The starting design is an antibody Fv of 223 residues, modelled against a bacterial G/U mismatch-specific uracil-DNA glycosylase. It sits across a long stretch of target loop, with its light chain reaching onto a neighbouring helix. All structures and binding outcomes described here are computed predictions, not measurements.

The target sequence is: MVPDIIAPGLDVLFVGYNPGVASDSQSHHFAGPGNLFWALLVDSQFTPYRLRPENDRDLLLFRLGITNIVDRMTPSSTDLSLQEMSQGAQGLAEKIRQFQPKIVCFLGKDIFRAFMGYKRSMPVSWGYVMADNRDGPGFFVAPNPSRRSTIPYGLRLYYFRSLANIVRYGVHPHIMP

The starting design is: VH: QVQLQESGPGLVKPSETLSLTCTVSGFISDRGEFHWVRQAPGKGLEWLGVIWYKGSTPYNTPFTSRLTISVDTSKNQFSLKLSSVTAADTAVYYCARSNNGYFAHWGQGTLVTVSS VL: EIVLTQSPDFQSVTPKEKVTITCRASQSVFFRLHWYQQKPDQSPKLLIKHATTLESGIPSRFSGSGSGTDFTLTINSLEAEDAATYYCQQGFGDIDTFGQGTKLEIK

The predicted pose of the binder on its target:
Amino acid sequence: MVPDIIAPGLDVLFVGYNPGVASDSQSHHFAGPGNLFWALLVDSQFTPYRLRPENDRDLLLFRLGITNIVDRMTPSSTDLSLQEMSQGAQGLAEKIRQFQPKIVCFLGKDIFRAFMGYKRSMPVSWGYVMADNRDGPGFFVAPNPSRRSTIPYGLRLYYFRSLANIVRYGVHPHIMP
Amino acid sequence: QVQLQESGPGLVKPSETLSLTCTVSGFISDRGEFHWVRQAPGKGLEWLGVIWYKGSTPYNTPFTSRLTISVDTSKNQFSLKLSSVTAADTAVYYCARSNNGYFAHWGQGTLVTVSS
Amino acid sequence: EIVLTQSPDFQSVTPKEKVTITCRASQSVFFRLHWYQQKPDQSPKLLIKHATTLESGIPSRFSGSGSGTDFTLTINSLEAEDAATYYCQQGFGDIDTFGQGTKLEIK
């Protein structure tokens, strides 16, 4: 069981699929060997230094949090059923309402699709999702930091940097000096 | 905030094609879904189909052969074409937007009458 | 296709009373069930999203409950302005569907 890293006033709440074996056994997020999350955070300047999984709660000092759409441990996110992700989407919606993060960052397209309840075949793009109104959180879709993903590190970092810029400068980064 | 407005002819002859446009104004994300819903006089709501801003369009099964939904992103317009209409297609036609499975934004609706 | 069956189809109601409308889905839609109010010659208006969440600007006398296949809309102290037709809608499947509607009339 990996406890959420969540509090009111977050700039970003990161949402993963589920705890893996290493994360569950250590009770710390993104603890799997080769997971890129912590490197992506420092390389995008979300954090001033590279955090380790055992210090994952220090994210709160930077107004960052972590949760998962499914709480149970699985060895792979491919073991997750649509039904489990749909049920997890309900719990996630309740956390977002309770804690009111400014931006929710989904670490995978399938997490975002399940949360939004999009129709089958709807294309999902990486990056910021403009809201229809201003009174909800912003949404962002970023590549999964897992080593099992084939997405190049540079592309993952591009989107993490894009998110960091939105946190610092707002949704129109090309208007900023 | 997104605003939706349906436009098109209010009278269509049987066997012809009903053609409507939904003009979207205000802010548009590159996410979410635009839907067409109709309501025959005195009847309930009937979902017709959806289009993603840059995607394909599932349709309600009874309409698959007669219905085309399209988008013109340069004009922020979504269009409905329903071919081979009959009196049963007389209804108020709404466009609506969803971004999380529910319809928070609706056009005001336009009545289309199918009559000779 | 996911069929939504509302009950009752019609109800004559007295102001200040509690009104309950049910919606049953032919298969689980989890929490993706939504409620709308429609007055004559108007567009539908969202009341409840995701089974239980009240839409901003909707009076607190409206509430929603349920999950999976069985859902309920409750009006705890009916007001005259609540005379309308009410629809449930599921957003889980690839084809959205509406219930057949429940008409509430005063008296």

Residues are numbered sequentially along each chain, not by an antibody scheme. CDR-H1 and CDR-H3 lie against the target segment from Val129 to Asp132, while CDR-H2 covers target Met122 and Pro123. CDR-L1 rests on the target helix between Gln83 and Gln90, and CDR-L3 forms salt bridges with target Lys119 and Arg120. Between these patches, both chains meet the target around Phe115 and Met116. Each mutant is made from, and compared with, the best design so far, called the template.

The heavy-chain substitution F27G removes a CDR-H1 ring that lies against target Met130. It is predicted to weaken binding. The mutant cannot be placed reliably on the target, so its contacts are unknown, but glycine plausibly costs both hydrophobic packing and loop rigidity.

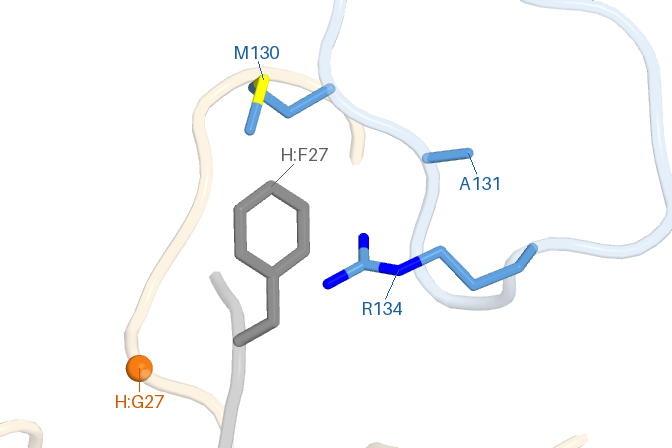
Heavy-chain F27G, with the mutant laid onto the template's pose, showing the old side chain in gray, the new residue in orange and target Met130, Ala131 and Arg134 in blue. These views use one predicted model apiece and draw its polar contacts as dashes; a bond that most other predictions lack is treated as absent in the text.

Heavy-chain E33F replaces a CDR-H1 glutamate that touches target Tyr118 and Met122 and hydrogen-bonds to the backbone of target Lys119. Our calculations indicate that the substitution disfavors complex formation. No dependable pose emerges, leaving only the inference that a bulky, uncharged ring suits this site less well than a carboxylate.

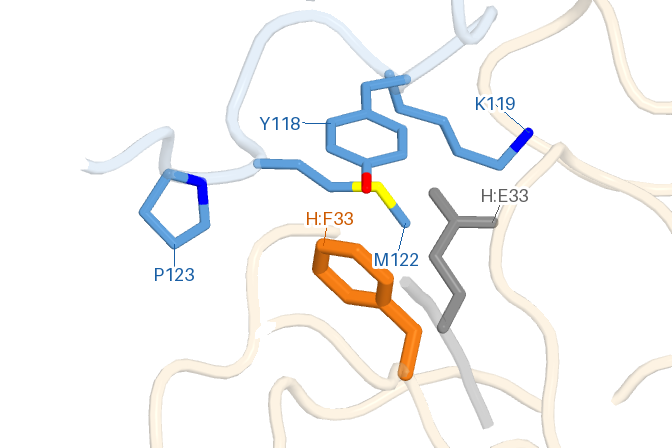
Heavy-chain E33F beside target Tyr118, Lys119, Met122 and Pro123.

A change is made in CDR-H3: heavy-chain N100M, at an asparagine that rests against target Met116. The predicted outcome for binding is a large improvement, and this mutant becomes the template. The methionine reaches target Phe115 as well as Met116. Elsewhere, heavy-chain Arg31 gains a backbone hydrogen bond to target Tyr118, and light-chain Arg32 loses its packing against target Gly117. A flexible, nonpolar side chain probably matches the target's phenylalanine and methionine better than an amide, which is costly to take out of water.

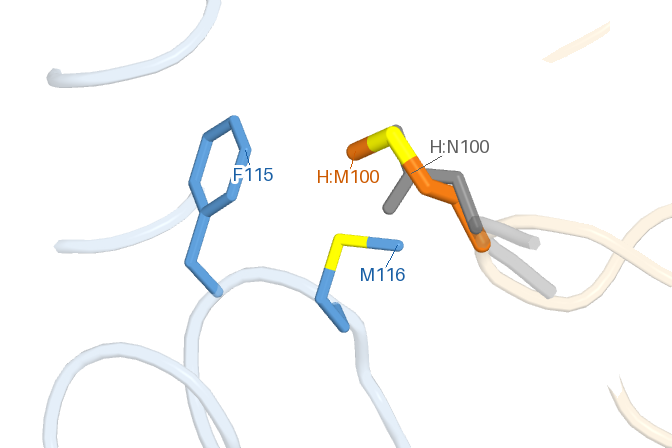
Heavy-chain N100M beside target Phe115 and Met116.

Light-chain F30R puts a positive charge in place of a CDR-L1 ring lying along target Gln83, Ser86 and Gln87. It greatly weakens predicted binding. With no trustworthy pose, the cause is uncertain, although a long, charged side chain may be hard to accommodate against this helix face.

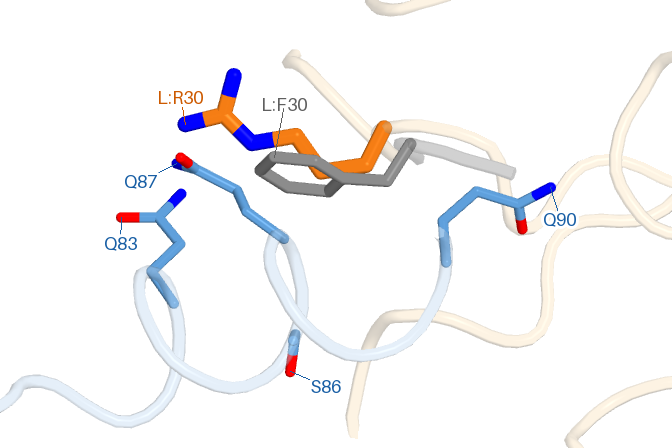
Light-chain F30R beside target Gln83, Ser86, Gln87 and Gln90.

Heavy-chain M100Y exchanges the methionine on target Phe115 and Met116 for an aromatic residue. The calculations indicate that this disfavors the complex, so methionine stays. Tyrosine keeps both neighbours, reaches target Phe139 and makes a main-chain hydrogen bond with target Met116. New packing also appears elsewhere, but heavy-chain Arg31 loses its hydrogen bond to the backbone of target Met130. The rigid ring may force adjustments that cost more than the added contacts return.

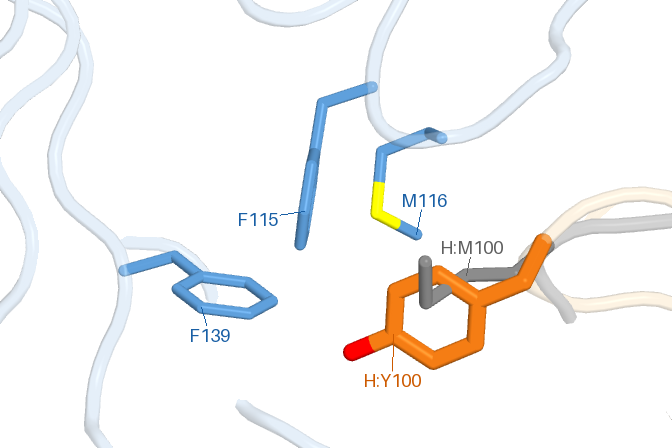
Heavy-chain M100Y with target Phe115, Met116 and Phe139.

The light chain receives F30T, which replaces the ring on target Gln83, Ser86 and Gln87 with a small hydroxyl-bearing side chain. The computed outcome is an improvement in binding, and the substitution is carried forward. Threonine gives up target Gln87 but still touches Gln83 and Ser86, and now hydrogen-bonds to the latter. Target Gln83 also gains hydrogen bonds from light-chain Ser28 and packing from light-chain Phe92. A short polar residue seems to let the loop settle against this polar helix as neither phenylalanine nor arginine does.

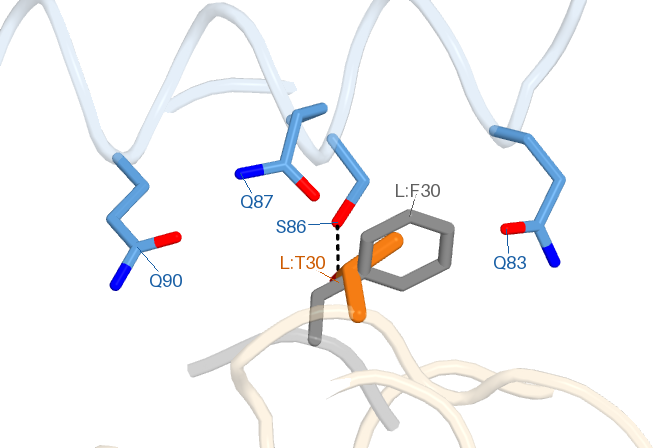
Light-chain F30T with target Gln83, Ser86, Gln87 and Gln90.

Heavy-chain S56R lengthens a CDR-H2 residue that has no consistent contact with the target. It has essentially no effect on predicted binding, and the template keeps serine. Arginine reaches target Pro123 and hydrogen-bonds to target Ser125, but these gains may only repay the cost of ordering a long, flexible side chain.

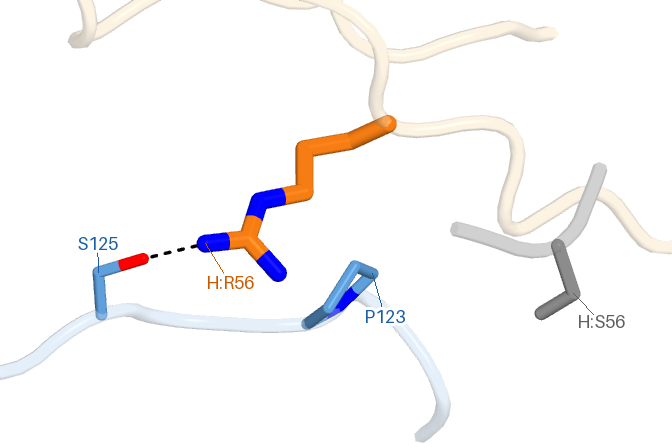
Heavy-chain S56R near target Pro123 and Ser125, with the template laid onto the mutant's pose.

Light-chain G93E adds an acidic side chain to a CDR-L3 glycine whose backbone hydrogen-bonds to target Lys119. By our calculations, it disfavors complex formation. The backbone bond survives, and the glutamate adds no contact of its own. Heavy-chain Val50 and light-chain Asp94 pick up contacts with target Lys119, while heavy-chain Phe27 loses target Ala131. These changes do not clearly explain the result; the loop may depend on the conformational freedom of glycine.

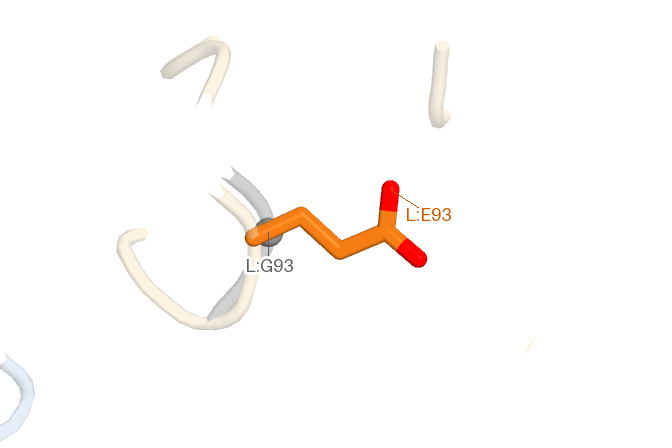
Light-chain G93E, with no target residue close enough to be drawn.

In CDR-H2, heavy-chain W52N replaces a tryptophan that covers target Met122 and Pro123. The modelled outcome is better binding, and the mutant becomes the template. Asparagine touches only target Met122, so added contact cannot account for the gain. One possibility is that the large indole crowds this part of the target loop and a compact residue fits more easily.

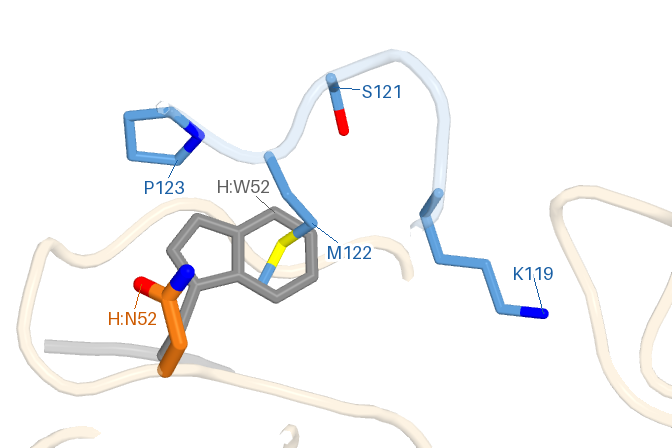
Heavy-chain W52N beside target Lys119, Ser121, Met122 and Pro123.

Light-chain T30I alters the threonine that touches target Gln83 and hydrogen-bonds to target Ser86. It is predicted to weaken binding sharply. Isoleucine lies against target Gln83, Ser86 and Gln87, much as phenylalanine does, but the bond to Ser86 is gone. So are the bonds from light-chain Ser28 to target Gln83 and the contact of heavy-chain Phe27 with target Asn133. Because threonine and isoleucine are both beta-branched, the comparison points to the hydroxyl, perhaps together with smaller size, as the advantage of threonine.

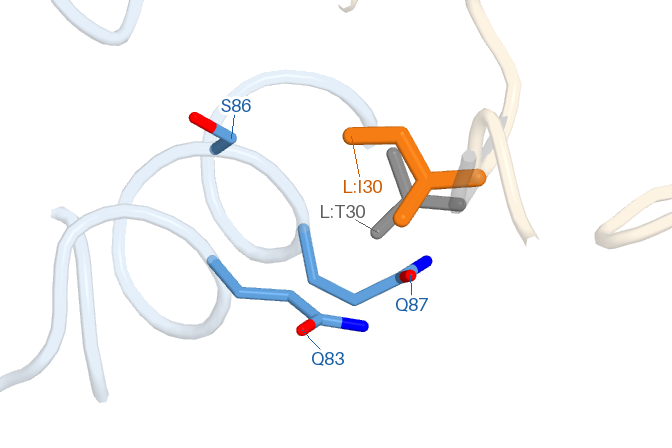
Light-chain T30I beside target Gln83, Ser86 and Gln87.

Heavy-chain N52E turns the asparagine on target Met122 into a longer, charged residue. Our calculations indicate that the change disfavors association with the target. Glutamate touches both Met122 and Pro123 of the target, while heavy-chain Lys54 loses target Pro123 and heavy-chain Phe27 loses target Asn133. Tryptophan and glutamate both extend to the proline and both rank below asparagine, which suggests that a short, neutral side chain suits this position.

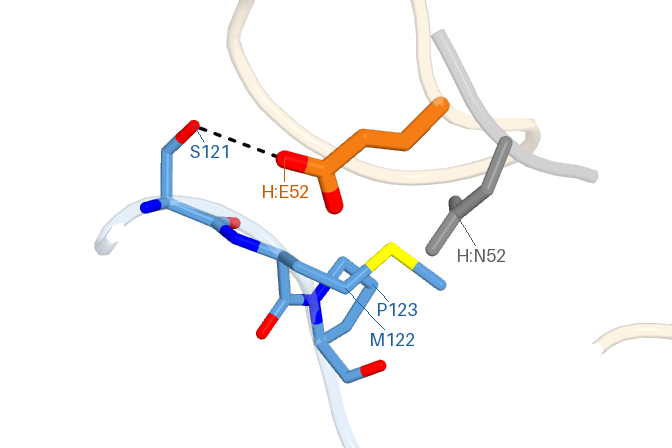
Heavy-chain N52E with target Ser121, Met122 and Pro123.

A change is made in CDR-L1: light-chain R32Y. The arginine hydrogen-bonds to target Ser86 and to the backbone of target Ala114 and Phe115, and lies against target Gly117. The predicted outcome is a steep decline in binding. Tyrosine touches target Ser86 and Gly117 but retains only the bond to Ala114. Nearby, light-chain Ser28, Thr30 and Phe31 each lose part of their hold on the helix, although heavy-chain Thr57 gains contact with target Met122. Arginine probably ties the loop in place by donating hydrogen bonds to the exposed carbonyls at a helix end, a role that a phenol only partly fills.

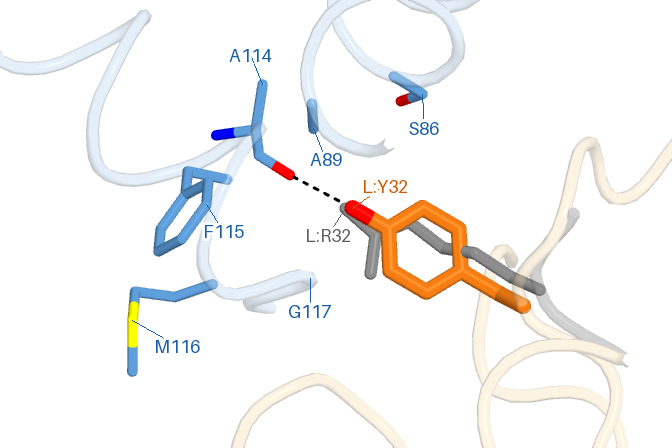
Light-chain R32Y with target Ser86, Ala89 and Ala114 through Gly117.

Light-chain F31D substitutes a small acid for the ring that spans target Ser86, Ala89 and Gln90. It markedly weakens computed binding. Aspartate contacts only target Gln90, to which it hydrogen-bonds, and light-chain Arg32 loses its bond to the backbone of target Phe115. The new polar contact appears to be poor compensation for nonpolar cover over the helix around target Ala89.

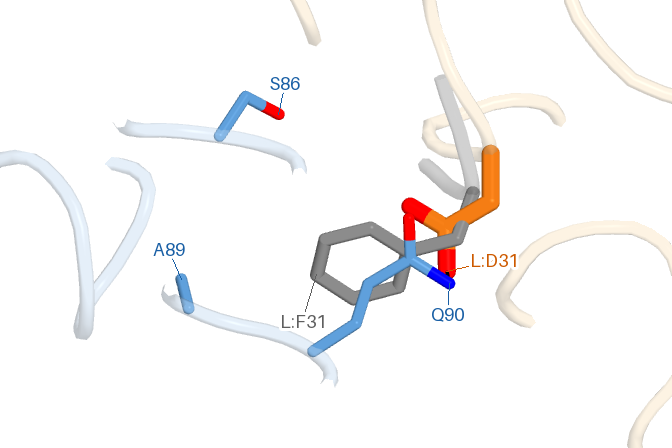
Light-chain F31D beside target Ser86, Ala89 and Gln90.

Heavy-chain E33F recurs in the present template, where the glutamate touches target Tyr118 and Met122 without the earlier bond to target Lys119. The calculations again indicate that it disfavors complex formation. Phenylalanine keeps the same neighbours, so the contacts offer no explanation. Glutamate is preferred in both backgrounds, possibly because its charge complements the nearby target Lys119 and Arg120.

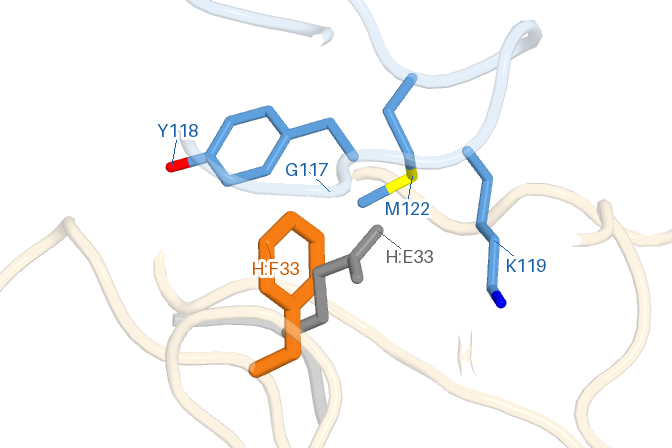
Heavy-chain E33F with target Gly117, Tyr118, Lys119 and Met122.

In CDR-L3, light-chain G91Y places a large ring at a glycine that only grazes target Gly117 and Lys119. The expected outcome for binding is a decline. Tyrosine packs against both residues, but light-chain Asp94 loses its bond to the backbone of target Arg120, and heavy-chain Phe27 loses target Asn133. The ring may act as a wedge, disturbing contacts on both chains.

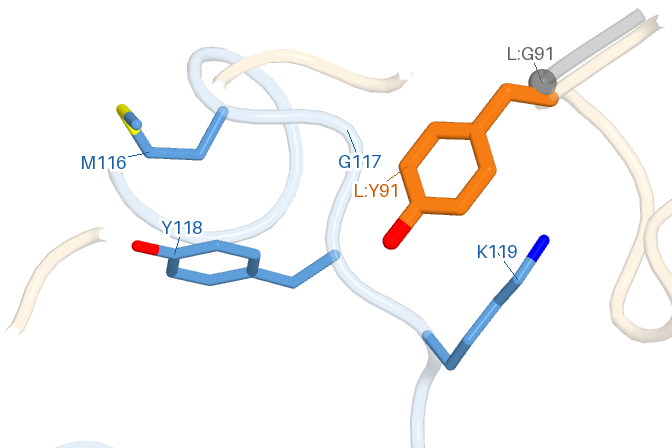
Light-chain G91Y beside target Met116, Gly117, Tyr118 and Lys119.

Light-chain R32N shortens the arginine that links target Ser86 with Ala114, Phe115 and Gly117. It is predicted to weaken binding. The antibody adopts a different pose, in which asparagine touches target Met116 and hydrogen-bonds to its backbone. The shift complicates any local explanation, but together with the tyrosine mutant it suggests that this site needs both the reach and the hydrogen-bond donors of arginine.

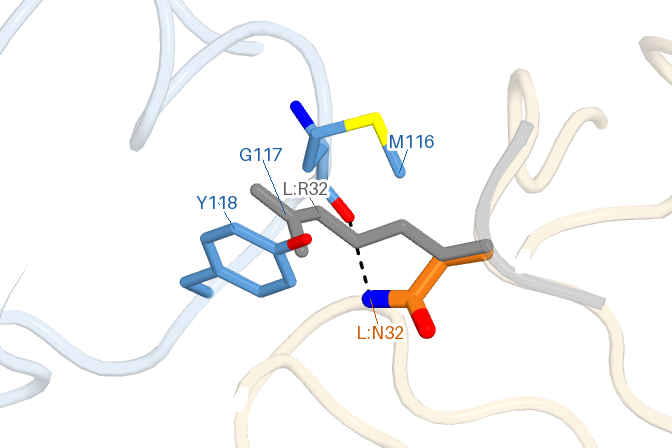
Light-chain R32N near target Met116, Gly117 and Tyr118, with the template laid onto the mutant's pose.

The best design of the series carries heavy-chain W52N+N100M and light-chain F30T. Its predicted binding ranks far above that of the starting design, and its interface is modelled with confidence.

Its sequence is: VH: QVQLQESGPGLVKPSETLSLTCTVSGFISDRGEFHWVRQAPGKGLEWLGVINYKGSTPYNTPFTSRLTISVDTSKNQFSLKLSSVTAADTAVYYCARSNMGYFAHWGQGTLVTVSS VL: EIVLTQSPDFQSVTPKEKVTITCRASQSVTFRLHWYQQKPDQSPKLLIKHATTLESGIPSRFSGSGSGTDFTLTINSLEAEDAATYYCQQGFGDIDTFGQGTKLEIK

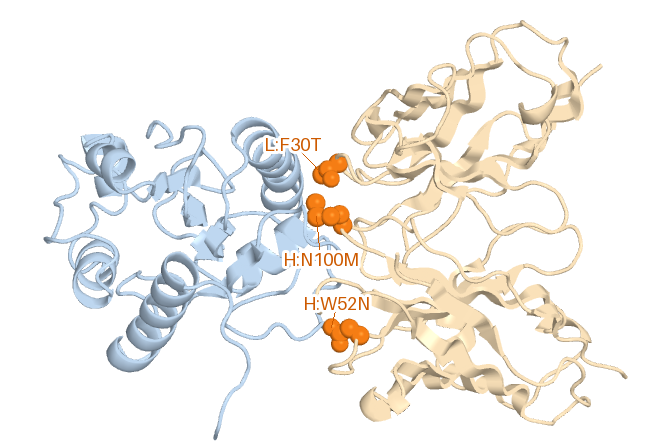
The whole final complex, with the target in pale blue, the antibody in pale orange and the side chains that differ from the starting design as orange spheres.

The predictions favor a binder that meets each patch of this target with its own chemistry. Along the target helix from Gln83 to Gln90, they favor a small hydroxyl residue at light-chain position 30 beside a nonpolar ring at position 31, with light-chain Arg32 bridging to the backbone of target Ala114 and Phe115. Against target Phe115 and Met116, they favor a flexible hydrophobic side chain, methionine, at heavy-chain position 100. Around target Met122, they favor a compact neutral residue at heavy-chain position 52 and glutamate over phenylalanine at heavy-chain position 33, while heavy-chain Phe27 supplies packing from target Met130 to Asn133. The modelled interface also pairs light-chain Asp94 and Asp96 with target Arg120 and Lys119, and heavy-chain Arg97 with target Asp132, and it sets heavy-chain Arg31 against target Val129 and Phe139, although no mutant tests these residues.

The predictions disfavor large side chains at light-chain Gly91 and Gly93, arginine or a purely hydrophobic residue at light-chain position 30, aromatic bulk at heavy-chain positions 33, 52 and 100, and the loss of heavy-chain Phe27 or light-chain Phe31 or Arg32. Added contact alone is a poor guide on this surface, where the favored side chains fit their own patch and leave the surrounding hydrogen bonds intact.